Amino acid swaps in a minibinder against UPF0102 protein KDI90_10355

The target was UPF0102 protein KDI90_10355 from an Alphaproteobacteria bacterium.

Target sequence: MRAAGEAVLSTGAGHKKKTYEKGVWAECLAGFYLNMRGYKIVARRYKTQHGEIDLIAERGEVLAIVEVKARGSIERALESVDIRTQRRIANAALMFLAERPEYADRAIRFDVIAVESPVKIVHLDNAWDAGP

Starting binder sequence: FLEALEEYAAKIRALQGGKETRDILESFEDNFREFAKYLRSAAEEEPKLSPAERRERRRFLREFKAAILVLAEGFYEELKEKKREAQ

Structure prediction before any mutation:
């Protein structure tokens, strides 16, 4: 058996076995959390030339554009979403609405979910305002 | 674990809620499929991990699975309560 990728083909701390994999697992957990709070996940890791959105979810009249942070408190998560990041996320959201006009009438909300641990999830709805 | 999640999905389907409930259940099932993909990838990588990495991965996954089951139970109970109130 090739201990595939441990040798030369492994990069840095390895592929999906590094602590960075916690970000992917955090996004999965956030998706289940949102489902349990009554949201439907309509897109995951929506990538555009302007930026990437972790999760897009809808509930009633709201379309939530969600940034997921895999560590730290909700306060630290909010600090990590600076104005440049907010702008990129807002531009990516506009691209999503252009591709999916069935969501154009929804109230757009920008949220942050901090996953401090599998048992500690903090969701701040309306975490920042994109303006008009 | 996957069997337990499927049992919750079946219980939720049996509630026969309205359109909103069906849409959320579809999304739950999509999340389940996404998580199953990550579980499969993790299982394929496990033989390649060091003993310490394997222990850490198993501990993390155990906590993660427990959290999902708690959320799934809460979801089922909320839908059951909403159905009862609607009648």
């Amino acid at each position: 058996m090739r201990a595939a990728g441990e040798a030369v083909l492994s990069t840095g701390a390895g592929h999906k076995k590094k602590t960075y994999e916690k970000g992917v697992w955090a996004e999965c957990l956030a998706g289940f959390y949102l489902n349990m709070r009554g949201y439907k996940i309509v897109a995951r890791r929506y990538k555009t030339q302007h930026g990437e959105i972790d999760l897009i979810a809808e509930r009633g009249e709201v379309l939530a554009i969600v940034e997921v942070k895999a560590r730290g408190s909700i306060e630290r998560a909010l600090e990590s979403v600076d104005i440049r990041t907010q702008r990129r996320i807002a531009n990516a959201a506009l691209m999503f609405l252009a591709e999916r006009p069935e969501y154009a009438d929804r109230a757009i909300r920008f949220d942050v979910i901090a996953v401090e641990s599998p048992v500690k999830i903090v969701h701040l709805d309306n975490a920042w305002d994109a303006g008009p | 674990f996957l069997e337990a999640l499927e049992e919750y999905a079946a219980k939720i389907r049996a509630l026969q809620g309205g359109k909103e409930t069906r849409d959320i259940l579809e999304s739950f099932e999509d999340n389940f499929r996404e998580f199953a993909k990550y579980l499969r990838s993790a299982a394929e990588e496990e033989p390649k991990l060091s003993p310490a990495e394997r222990r850490e991965r198993r501990r993390f996954l155990r906590e993660f699975k427990a959290a999902i089951l708690v959320l799934a139970e809460g979801f089922y109970e909320e839908l059951k309560e909403k159905k009862r109130e609607a009648q």

All structures and binding changes described here were predicted by a computational model, not measured.

The first mutant carried L71Y in the binder's third helix, where leucine lay against target Y33 and M36. According to the prediction, it bound no differently from the starting design, which remained the current lead. Tyrosine kept both contacts and added target L29 and I121, so touching more surface was not enough.

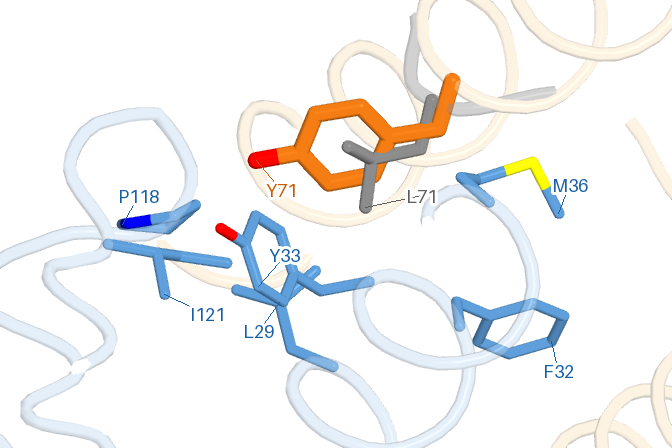
L71Y, with the old side chain in gray, the new one in orange, and target L29, F32, Y33, M36, P118 and I121 in blue. Dashes in these pictures mark polar contacts in a single prediction; only those that persist from model to model count as bonds in the text.

F64I replaced a third-helix ring that rested on target W25, C28 and L29. The modelled hold was tighter, and this mutant became the current lead. Isoleucine touched target W25, L29 and P118, while binder F35 and L61 lost contact with W25 and binder R57 lost its salt bridge to target E21. A gain despite these losses suggests that the ring had been too bulky here.

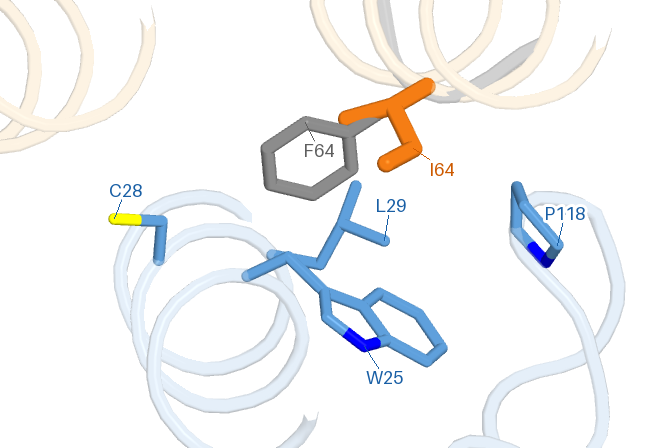
F64I beside target W25, C28, L29 and P118.

E78Y changed a third-helix glutamate that had no lasting contact with the target. With this swap, the binder was expected to bind just as before, and the current lead stood. Tyrosine found no steady partner either.

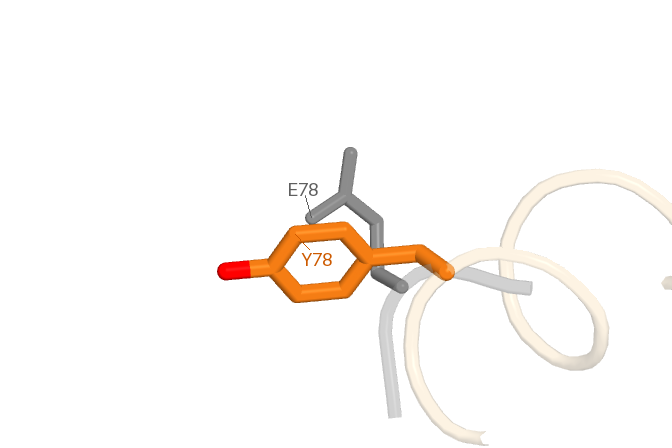
E78Y, with no target residue near enough to be drawn.

G74Q added a side chain where a third-helix glycine grazed target M36. The mutant was predicted to bind about as well as the current lead and was set aside. Glutamine made no persistent contact, and binder L71 lost its contact with target M36 at no apparent cost.

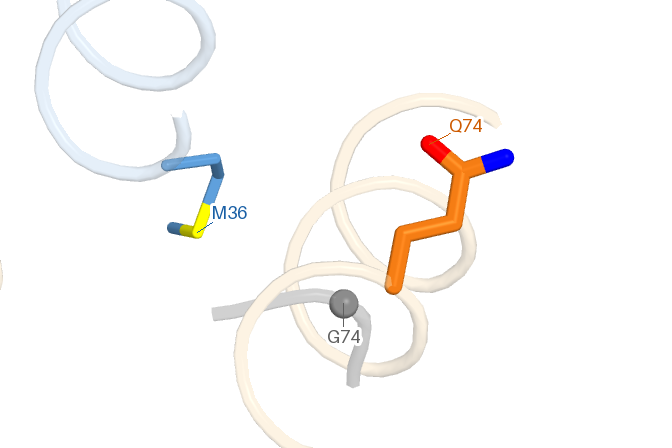
G74Q near target M36.

I64L moved the branch point of the side chain lying against target W25, L29 and P118. The computed hold was neither tighter nor looser, so isoleucine stayed. Leucine gave up P118, while binder F35 reached target F32 and binder Y38 reached target T19. These shifts may have balanced out.

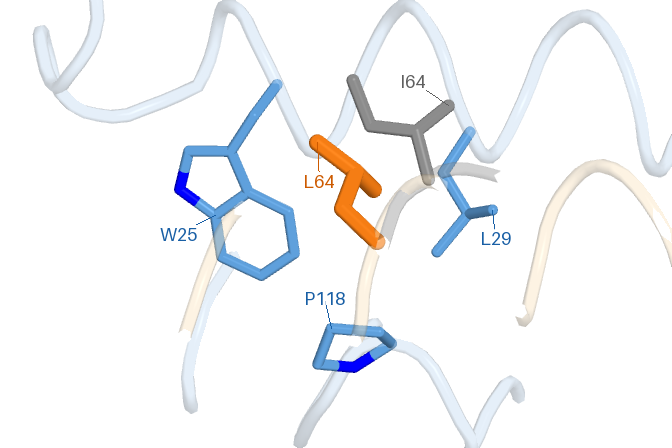
I64L with target W25, L29 and P118.

F75T put a small polar residue in place of a third-helix phenylalanine that leaned on target M36. With it, the binder was expected to bind more avidly, and it became the current lead. Threonine sat against target N35 and hydrogen-bonded to the backbone of M36, while binder D23 gained a salt bridge to target K40. A hydroxyl can pair with backbone in a way that a phenyl ring cannot, which probably suited this spot.

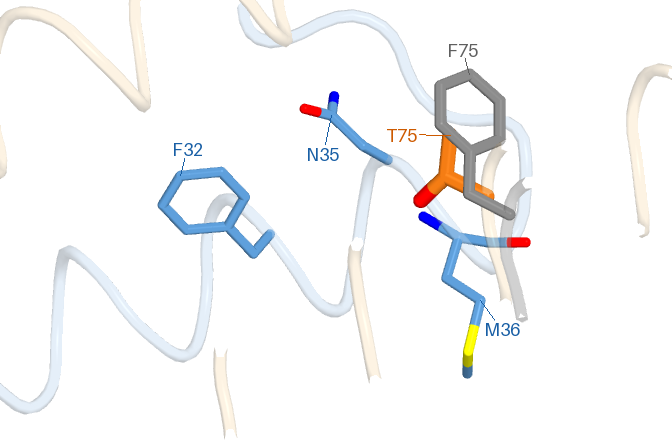
F75T beside target F32, N35 and M36.

Y38F removed the hydroxyl from a second-helix tyrosine resting on target V24 and W25. The prediction put it level with the current lead, and it was not kept. The ring retained both contacts, suggesting that the hydroxyl contributed little.

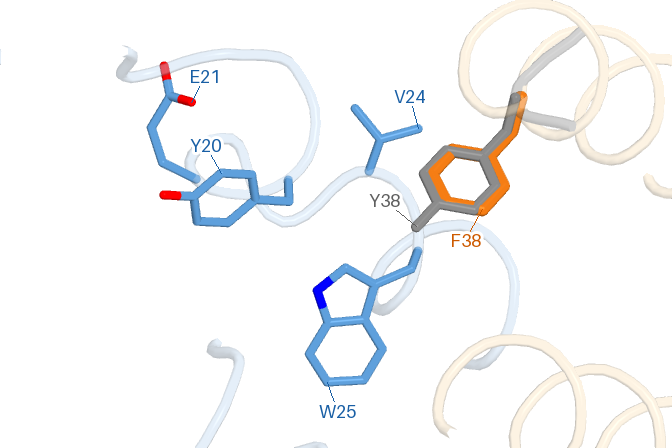
Y38F with target Y20, E21, V24 and W25.

The next mutant combined D23Y, F35I, A67Y and G74R. In the second helix, D23 had formed a salt bridge with target K40, close to the like-charged target E58, and F35 had touched target C28. In the third, A67 had met target P118 and G74 had brushed target M36. The modelled hold was far looser, and all four swaps were dropped. The binder could not be placed reliably on the target, so no contacts explain the result. Losing the salt bridge or crowding P118 with tyrosine could have contributed, but no single swap can be blamed.

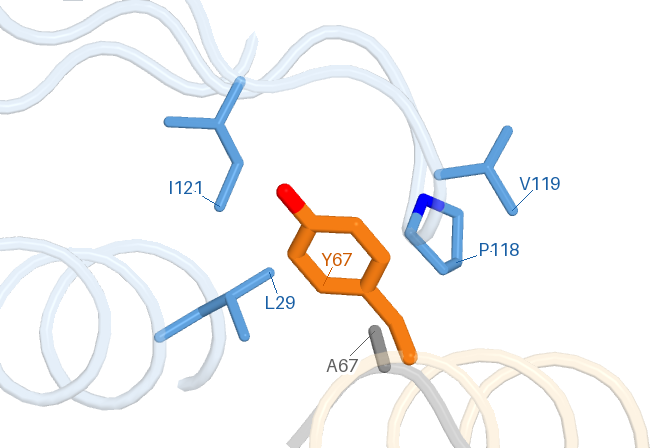
A67Y, one of the four swaps, with target L29, P118, V119 and I121.

D30E lengthened a second-helix acid that only just reached target R44. With this swap, binding was expected to stay much the same, and aspartate was retained. Glutamate formed a salt bridge with R44, but binder E34 lost its own with target R45, so one ion pair may simply have replaced another.

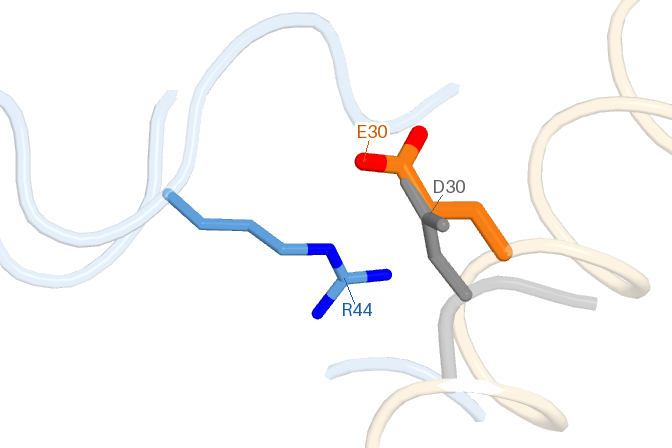
D30E beside target R44.

R57L replaced a third-helix arginine that had no steady partner on the target in the current lead. According to the prediction, the mutant bound no differently, and it was not carried forward. Leucine met target Y20, and binder E45 touched and hydrogen-bonded to target T19, but these additions apparently mattered little.

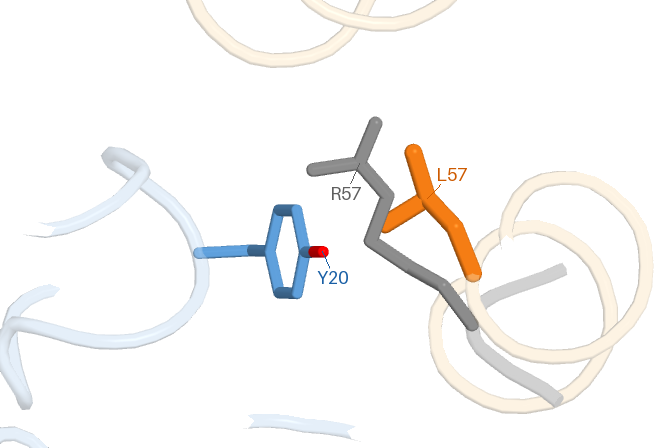
R57L near target Y20.

F35V shrank a second-helix residue whose ring touched target C28. The computed hold tightened, making this mutant the current lead. Valine nestled against target W25, C28 and F32. Binder Y38 gained contact with C28, and binder L39 and L61 with W25, although binder F60 lost target P118. Removing the ring probably let the neighboring side chains settle closer to the target helix.

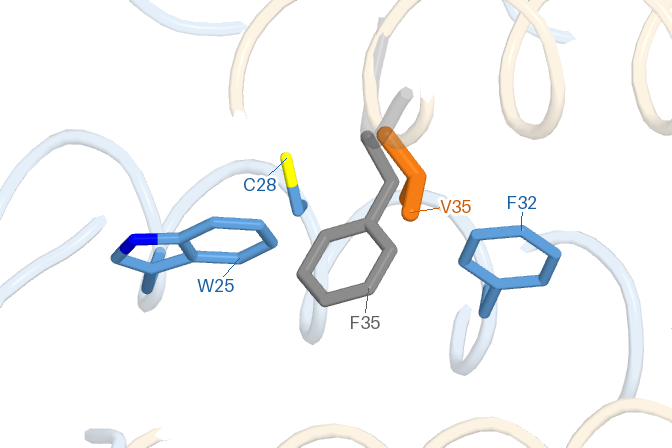
F35V against target W25, C28 and F32.

L71Y was tried again in this background, where leucine touched target F32, Y33 and M36. With it, the binder was expected to bind as before, and leucine stayed. Tyrosine again extended to target L29 and I121, and the contacts do not explain why that brought no benefit.

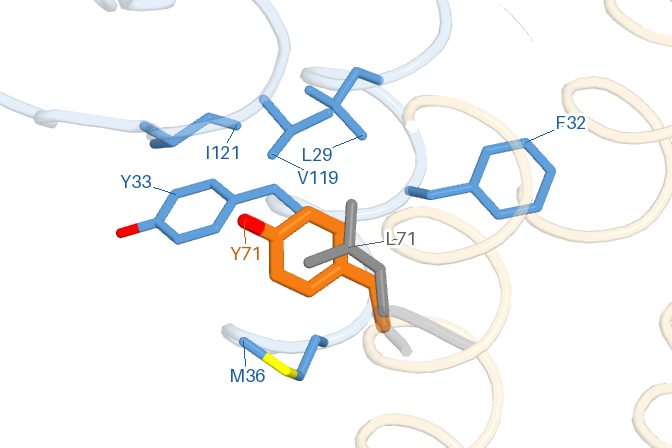
L71Y among target L29, F32, Y33, M36, V119 and I121.

I64L also returned, with isoleucine still against target W25, L29 and P118. The mutant was predicted to match the current lead and was set aside. Leucine lost P118, but binder F60 picked it up and binder L71 reached L29. Binder E26, Y38 and L39 lost their contacts with target K40, C28 and W25, respectively. The interface seemed to accommodate either isomer.

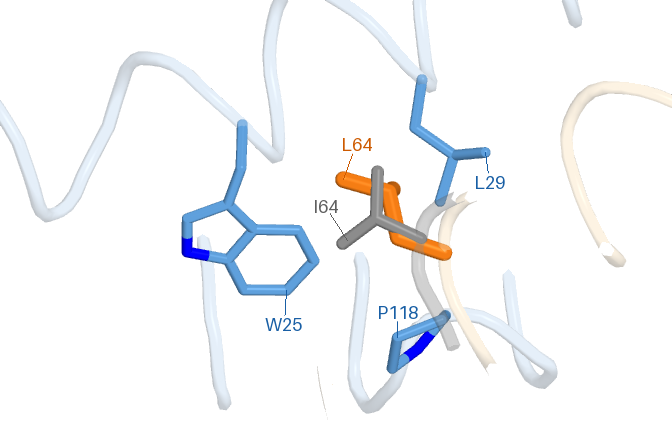
I64L beside target W25, L29 and P118.

Y38V removed the ring that now covered target V24, W25 and C28. The modelled hold neither tightened nor loosened, and tyrosine was retained. Valine reached the same residues, suggesting that a ring was dispensable here. Farther along the helix, binder I24 and F28 gained contacts with target N35, while binder S27 lost its hydrogen bond to N35 and both binder E26 and S27 parted from target K40.

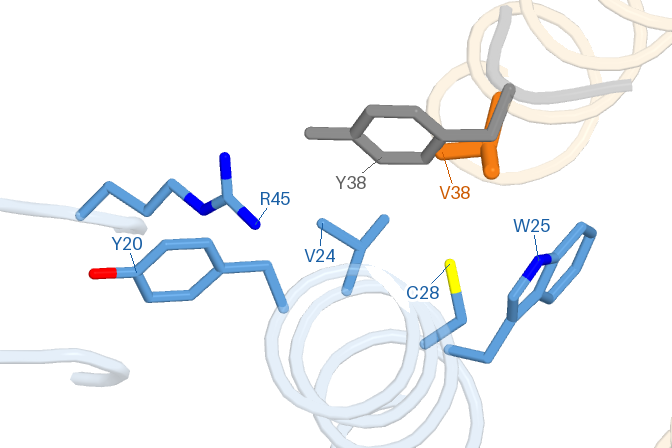
Y38V with target Y20, V24, W25, C28 and R45.

I64Q introduced a polar amide where isoleucine met target W25, L29 and P118. With glutamine, the binder was expected to bind about as avidly, so the current lead stood. Glutamine touched only W25, while binder A67, I68 and L71 gained target V119, W25 and L29, respectively. Neighbors may have compensated, and avoiding a bulky ring at this position seemed to matter more than being hydrophobic.

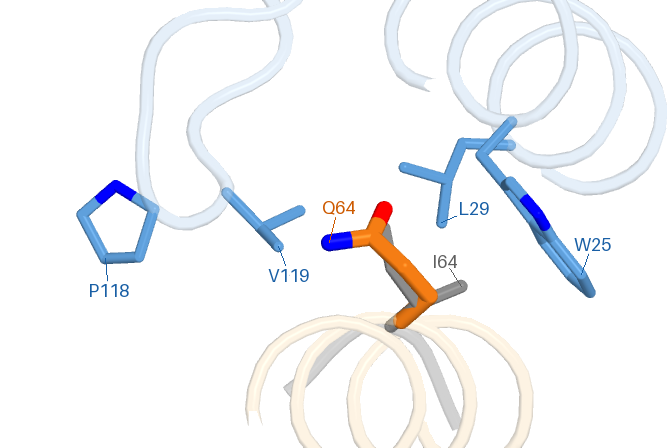
I64Q with target W25, L29, P118 and V119.

Another mutant combined F32I and S41R in the second helix with L71Y and E78Y in the third. The binder's F32 had only grazed the target's F32, and S41 had no steady partner. L71 had rested on target F32, Y33 and M36, and E78 had brushed M36. According to the prediction, the mutant bound better than the current lead, and all four swaps were kept.

Binder I32 now sat against target F32, while R41 made no lasting contact. Y71 kept leucine's partners, added target I121 and hydrogen-bonded to the backbone of target P118, and Y78 lay over target G38. Elsewhere, binder D30 formed a salt bridge with target R44, binder A67 reached target V119, and binder E63 lost P118. L71Y and E78Y had each been neutral alone, so the gain may have come from the other swaps or from several acting together.

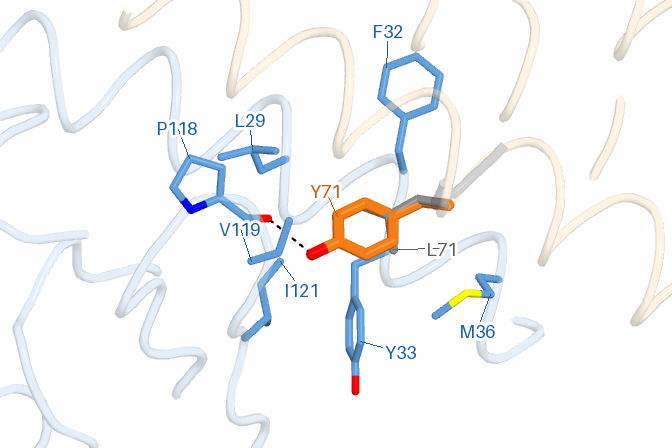
L71Y within the four-swap mutant, with target L29, F32, Y33, M36, P118, V119 and I121.

That mutant was the best design overall, carrying F32I, F35V, S41R, F64I, L71Y, F75T and E78Y. It had a confidently modelled interface and was predicted to bind far better than the starting design.

Final binder sequence: FLEALEEYAAKIRALQGGKETRDILESFEDNIREVAKYLRRAAEEEPKLSPAERRERRRFLREIKAAILVYAEGTYEYLKEKKREAQ

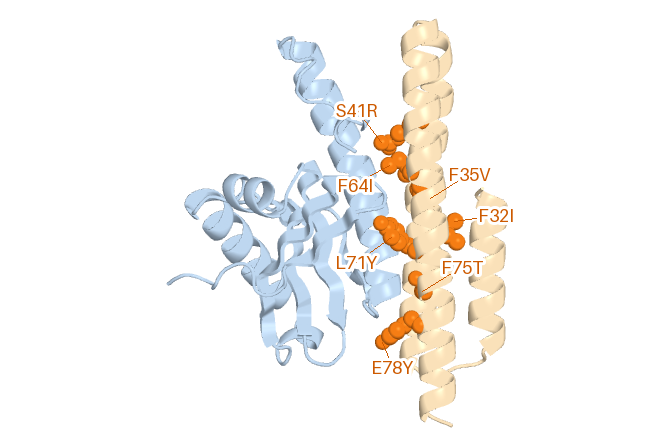
The whole final complex, with the target in pale blue, the binder in pale orange, and side chains that differ from the start as orange spheres.

The predictions favored a binder whose second and third helices covered the target's hydrophobic stripe of W25, C28, L29, F32 and M36 without excess bulk. Smaller residues beat phenylalanine at three binder positions: valine at 35, isoleucine at 64 (where leucine and glutamine did about as well), and threonine, with its hydrogen bond to target backbone, at 75. Position 38 accepted an aromatic ring or valine, and 71 accepted leucine or tyrosine. Isoleucine at 32, arginine at 41 and tyrosines at 71 and 78 were favored as a set.

Beside the stripe, the best model paired binder D23 and E26 with target K40 and binder D30 with target R44, while binder S27 and N31, which were never varied, hydrogen-bonded to target N35. The predictions argued against phenylalanine at binder positions 35, 64 and 75, and strongly against combining D23Y, F35I, A67Y and G74R. They gave little reward for extra contacts alone.